# Shaping a nanobody against an Agenet-like domain

An aspartate in a short, acidic loop between two strands is the landmark of this site on an Agenet-like domain-containing protein from Pseudomonadota. The nearby strands offer a mixture of nonpolar and charged side chains.

Target sequence: MKSKIFLAAGILAALVTSASAQTVGDWVLGNYKGGAYWFPGVVEKTGNGTVTVVYDDGDRETVGLTAVRPYDWMIGMKVECNFQGQGNWYPGTISALAGETIGIAYDDGDKETTKTGRCRSR

Starting nanobody: EVQLQASGGGLVQAGGSLRLSCAASGSISSILTRAWYRQSPGKERELVAKSSDGGITYADSVKGRFTISNDAAKNTVDLQMNSLKPEDTAVYYCNAFLRLYVAGRVVFEDVWGQGTQVTVSS

Predicted starting complex, target first:
Amino acid sequence: MKSKIFLAAGILAALVTSASAQTVGDWVLGNYKGGAYWFPGVVEKTGNGTVTVVYDDGDRETVGLTAVRPYDWMIGMKVECNFQGQGNWYPGTISALAGETIGIAYDDGDKETTKTGRCRSR
Amino acid sequence: EVQLQASGGGLVQAGGSLRLSCAASGSISSILTRAWYRQSPGKERELVAKSSDGGITYADSVKGRFTISNDAAKNTVDLQMNSLKPEDTAVYYCNAFLRLYVAGRVVFEDVWGQGTQVTVSS
């Protein structure tokens, strides 16, 4: 498990007030396309008040600092996942987590082992 | 290391079809996305089609005519090009976008195959 890392890169890191620290190569949760949900991704680069996030499905987005937060998923947390990749999102609880592999106990009693990129949180 | 080998280009009359294939070798488990790009003389390289766990994306100019597909047994990503037009004339490049771990951190890398010429005559 990676500890939280304060971004130490240059003057830009010093301008980030109480926001979560982001370092190139860190896992984060990104607010994909400004929607209601947060998806796992990795910081690819930082800029003047911006962060480029590569999501687990390979999509990439350059966003402001308020659109990223620490990757804090752990067993017991509630998420929604795209069951079997079919495009419908169902609520469940994280039952296992190892790297990009996530186990889900869905609220309706179904279970699934899938990739973190098929899941999102609020 | 990932290496890509593209094939299938050639000369075809307008309205015809070609199928491009891109074989990947090496550490293929690191690949997040597979894609085809093309470049015409004097123009920037442009995305044609991209495939990842998050789905498939096509350039507007090729939707309905081109289809990207994966063949897991051959470890290839293919581009079926139908209803070809002279404006599809370009060098086509396959691409793999990698997520690697180096010294405990994520690093991203693009790998490119050699180009394959597609020429569509009127």

Numbering runs sequentially along each chain and follows no antibody scheme. Every structure and effect on binding here is a prediction model's estimate, presumably reasonable but never measured.

The loop aspartate is the target's Asp57, whose backbone initially hydrogen-bonds to Ser52 in the binder's CDR2. CDR1 lies against target Gly58, while CDR3 covers target Val42 and Val54. Each new design applies one or two swaps to the working design, the best so far.

## 1. Positions 101 and 105

Swapping tyrosine 101 to alanine and arginine 105 to proline in CDR3 is predicted to diminish binding. Tyr101 only grazes target Trp27, but Arg105 hydrogen-bonds to the target's Val24 backbone and forms a salt bridge with its Asp26. Proline can replace neither of these side-chain interactions, although the variant has no reliable modelled placement to support that explanation.

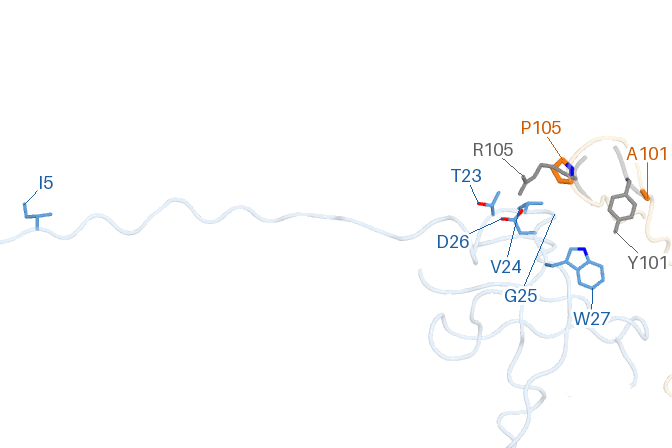
Arginine 105 to proline and tyrosine 101 to alanine, with old side chains gray, new ones orange and target residues, including Val24, Asp26 and Trp27, blue. Throughout, dashed lines are the polar contacts of just the one model drawn; the description keeps to bonds found in a majority of the models.

## 2. Positions 33 and 101

With threonine 33 to isoleucine and tyrosine 101 to phenylalanine, the nanobody is less likely to bind, by the model. Thr33 in CDR1 rests on target Gly58, and Tyr101 is peripheral. Each swap removes a hydroxyl, but the resulting complex is too uncertain to show whether either loss matters.

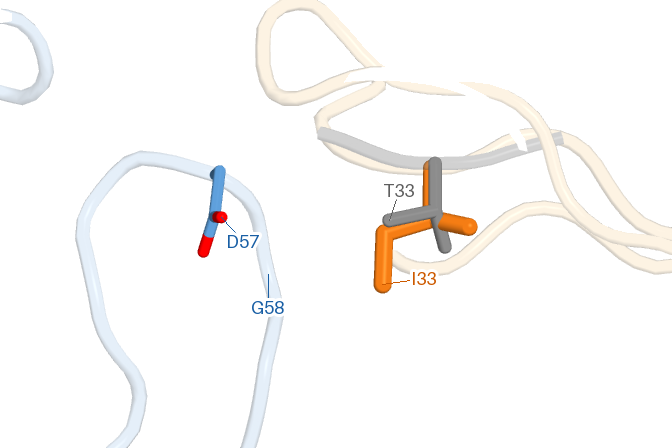
Threonine 33 to isoleucine beside target Asp57 and Gly58.

## 3. Positions 32 and 53

Together, leucine 32 to arginine and aspartate 53 to glutamate are predicted to destabilize the complex. Leu32 lies against target Gly58, and Asp53 pairs with target Lys115. No dependable arrangement emerges afterwards; a charge at the former contact or a longer reach at the latter could be responsible.

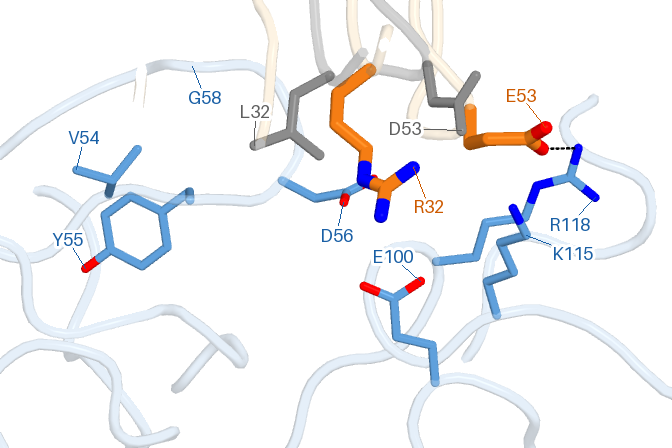
Leucine 32 to arginine and aspartate 53 to glutamate, with target Gly58, Lys115 and Arg118.

## 4. Positions 97 and 104

Predicted binding diminishes on changing phenylalanine 97 to histidine and glycine 104 to serine. In CDR3, Phe97 covers target Val54, whereas Gly104 has no lasting partner. A more polar ring may suit valine poorly, but the swaps are not separated and the new contacts are unresolved.

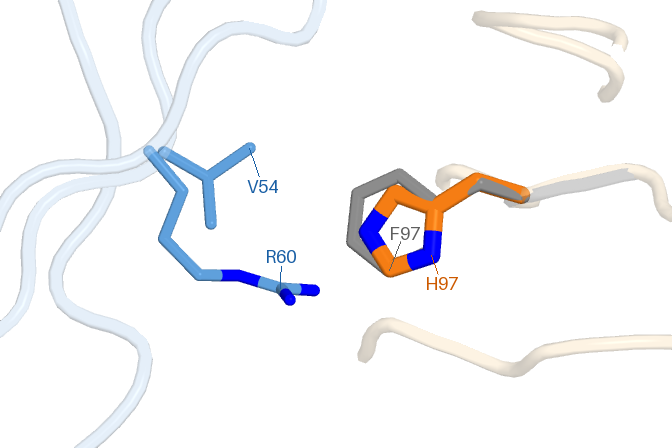
Phenylalanine 97 to histidine, overlaid on the working design's pose near target Val54 and Arg60.

## 5. Position 106

The single swap of valine 106 to lysine is predicted to destabilize the complex. Val106 makes a nonpolar contact with target Val42, and the lysine variant cannot be placed with confidence. A long, charged side chain is probably a poor partner for this patch.

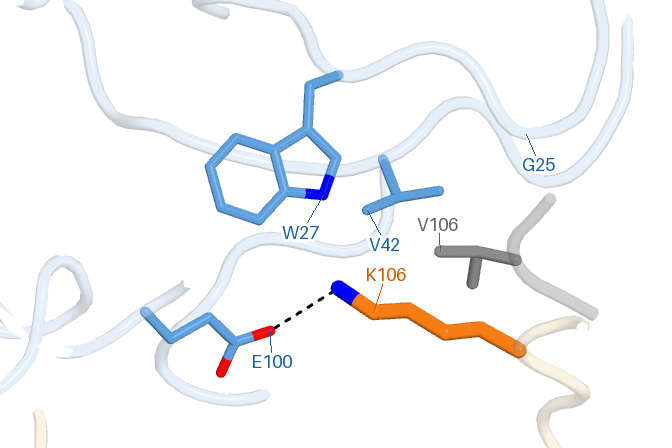
Valine 106 to lysine near target Gly25, Trp27 and Val42.

## 6. Positions 33 and 97

By the model, a design carrying threonine 33 to glutamine and phenylalanine 97 to leucine is less likely to bind. The original residues touch target Gly58 and Val54, respectively; where their replacements sit is unclear. Leucine remains hydrophobic but lacks the broad ring, while glutamine may be too long for its place.

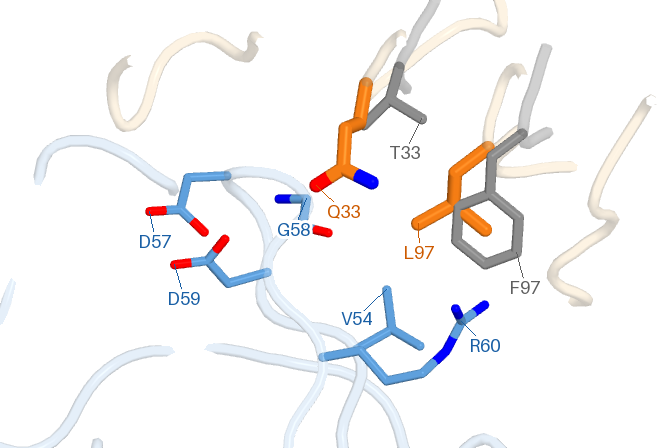
Threonine 33 to glutamine and phenylalanine 97 to leucine, with target Val54, Asp57 and Gly58.

## 7. Position 32

Changing leucine 32 to alanine is predicted to diminish binding. The model finds no convincing fit for the variant. Alanine's methyl group probably cannot span the distance that leucine covers to reach target Gly58.

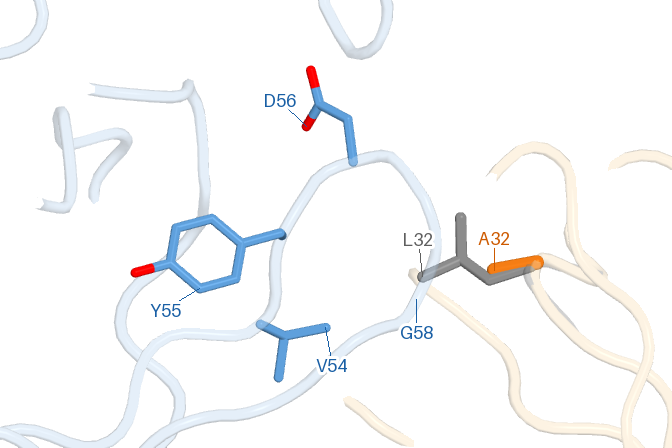
Leucine 32 to alanine, superimposed on the working design's pose beside target Asp56 and Gly58.

## 8. Positions 97 and 104

Combining phenylalanine 97 to leucine with glycine 104 to methionine is predicted to destabilize the complex. The ring over target Val54 disappears again, and no trustworthy geometry results. Every design lacking Phe97 has fared worse, which suggests that the ring matters, though each carries a second swap.

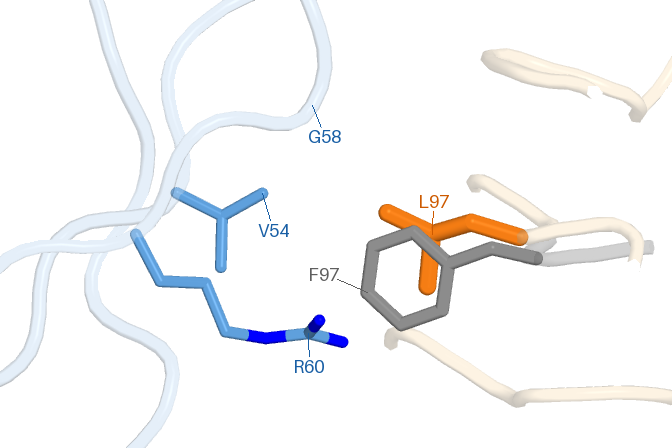
Phenylalanine 97 to leucine near target Val54, Gly58 and Arg60.

## 9. Positions 99 and 106

Arginine 99 to serine, paired with valine 106 to phenylalanine, makes binding less likely in the model. Arg99 forms salt bridges with target Asp56 and Glu100, which serine cannot supply. Phenylalanine might also crowd target Val42, but without a settled structure both explanations are conjecture. The starting nanobody remains the working design.

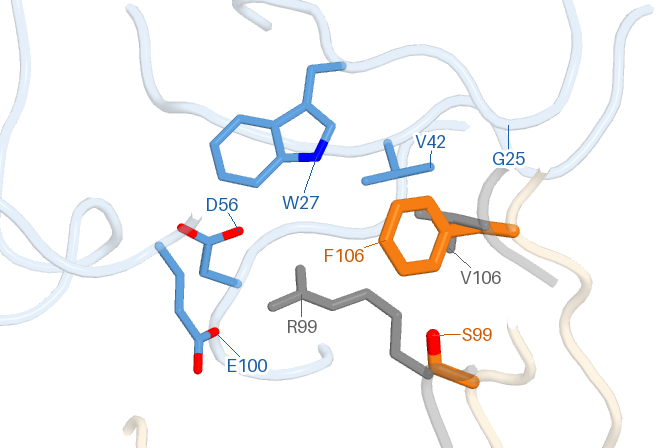
Arginine 99 to serine and valine 106 to phenylalanine, with target Val42, Asp56 and Glu100.

## 10. Positions 106 and 108

Swapping valine 106 to proline and phenylalanine 108 to tryptophan is predicted to boost binding. Pro106 retains the contact with target Val42 and adds target Gly25. Trp108 covers the same target residues as phenylalanine: Val42, Glu44 and Val54. Proline may stiffen CDR3 and the larger ring may bury more surface, but their contributions cannot be separated.

Elsewhere, binder Asp53 gains a backbone hydrogen bond to target Asn82 and settles against target Gly117 and Arg118. Binder Arg99 leaves target Trp27, and binder Arg105 loses its salt bridge. Both swaps enter the working design.

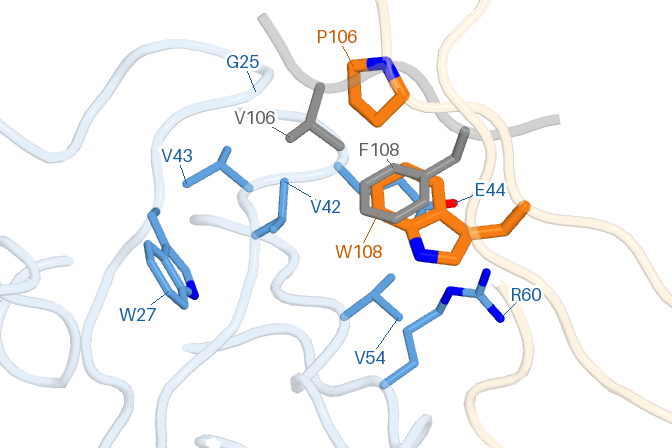
Valine 106 to proline and phenylalanine 108 to tryptophan, with target Gly25, Val42, Glu44 and Val54.

## 11. Position 55

Changing glycine 55 to threonine is predicted to destabilize the complex severely. This CDR2 glycine only brushes target Asn82, and the variant's position is uncertain, so contacts do not explain the loss. The loop may need a backbone shape that glycine adopts more easily.

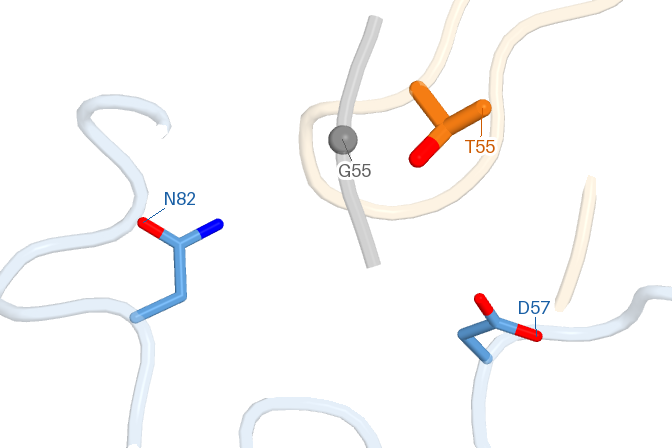
Glycine 55 to threonine beside target Asp57 and Asn82.

## 12. Positions 32 and 33

With leucine 32 to isoleucine and threonine 33 to valine, the design is far less likely to bind, by the model. Both original residues lean on target Gly58, and the new pair yields no credible interface. Altered branching or the missing hydroxyl could matter despite the similar sizes.

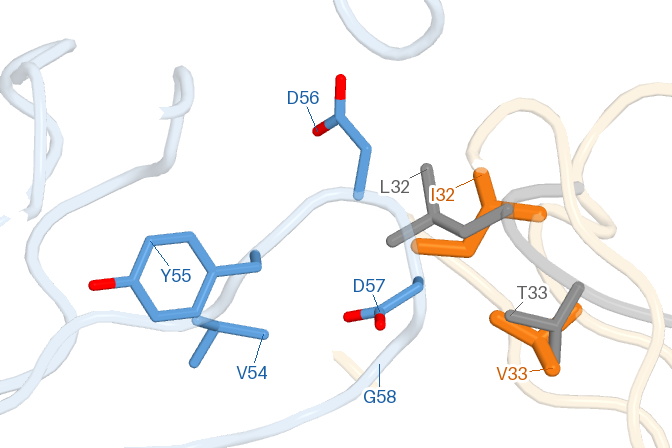
Leucine 32 to isoleucine and threonine 33 to valine near target Asp57 and Gly58.

## 13. Position 54

Changing glycine 54 to threonine is predicted to boost binding greatly. The CDR2 glycine merely skims target Asp57, Asn82, Trp89 and Gly117. Threonine fits against target Phe39, Trp89 and Asp57, and hydrogen-bonds to that aspartate. Its methyl group plausibly suits the aromatic rings while its hydroxyl serves the polar partner. Although binder Thr33 loses its packing against target Gly58, the swap is carried forward.

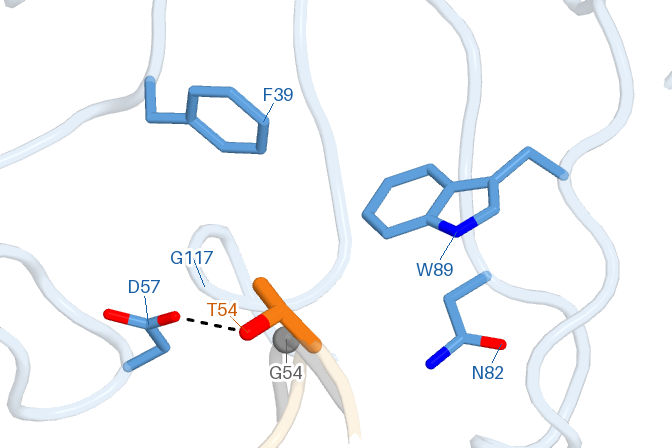
Glycine 54 to threonine among target Phe39, Asp57 and Trp89.

## 14. Position 32

Predicted binding diminishes sharply with leucine 32 to methionine. The side chain moves from target Gly58 to Asp56, and binder Thr33 and Lys50 gain contacts with target Asp57. Binder Asp53 now lies close to target Asp56, so repulsion between like charges may outweigh those gains. Leucine stays.

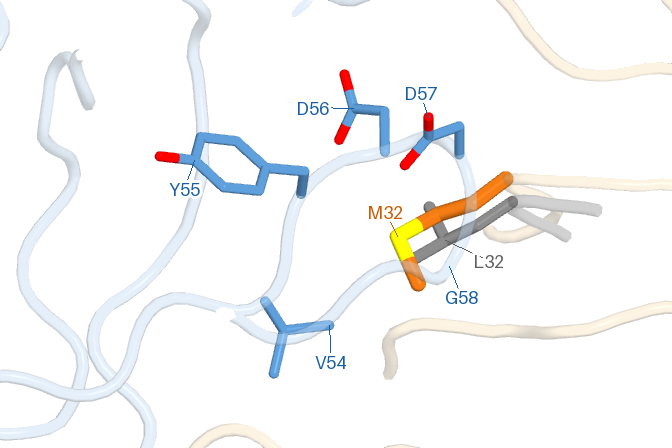
Leucine 32 to methionine beside target Asp56, Asp57 and Gly58.

## 15. Positions 33 and 53

Together, threonine 33 to asparagine and aspartate 53 to proline are predicted to stabilize the complex. Thr33 now scarcely reaches the target, whereas Asn33 hydrogen-bonds to its Asp57 backbone. Pro53 gives up salt bridges with target Lys115 and Arg118, but keeps the backbone hydrogen bond to target Asn82 and the packing against target Gly117 and Arg118. It also meets target Asp57, from which binder Ser52 withdraws. The added bond or a more rigid CDR2 may compensate for the lost charge. Both swaps are kept.

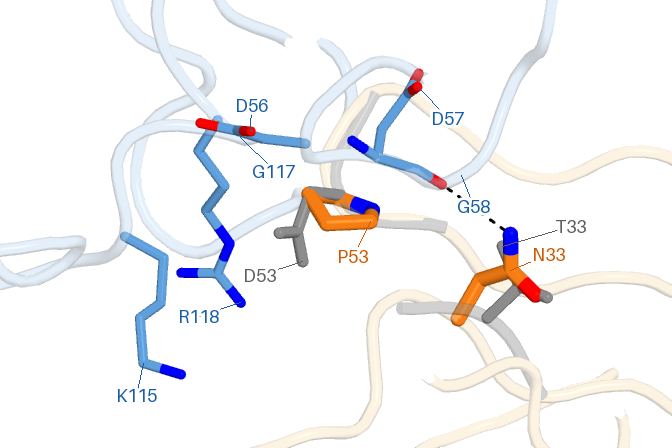
Threonine 33 to asparagine and aspartate 53 to proline, with target Asp57, Lys115, Gly117 and Arg118.

## What the target asks of a binder

The best design carries Asn33, Pro53, Thr54, Pro106 and Trp108, and the model finds it far more likely to bind than the starting nanobody.

Final sequence: EVQLQASGGGLVQAGGSLRLSCAASGSISSILNRAWYRQSPGKERELVAKSSPTGITYADSVKGRFTISNDAAKNTVDLQMNSLKPEDTAVYYCNAFLRLYVAGRPVWEDVWGQGTQVTVSS

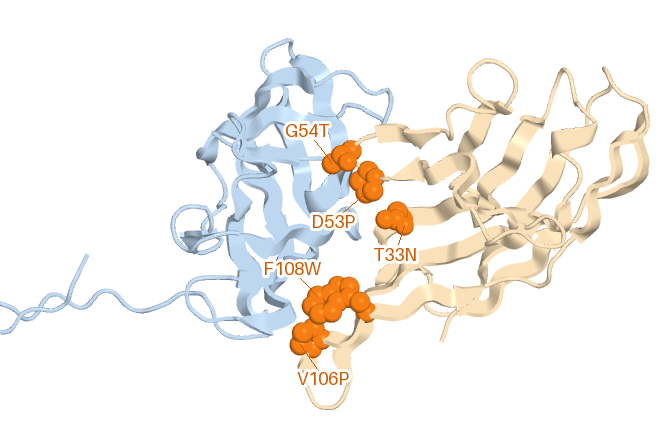
The whole final complex, with the target pale blue, the binder pale orange and side chains that differ from the start as orange spheres.

The predictions favor a binder that surrounds target Asp57 with compact, uncharged residues. Threonine at binder position 54, combining a hydrogen bond with packing against aromatic rings, has the clearest support. Asn33 and Pro53 are favored as a pair. Binder Lys50 and Arg99 supply positive charges for the surrounding acids, the former for target Asp59 and the latter for target Asp56 and Glu100, though neither is tested alone.

Along the strands, the predictions favor nonpolar binder side chains: Leu32 on target Gly58, Phe97 on target Val54, and Pro106 with Trp108 around target Val42. They argue against replacing Leu32, even with a similar residue, and against lysine at binder position 106 or threonine at 55. More tentatively, they discourage removing the Phe97 ring or bringing a negative charge close to target Asp56.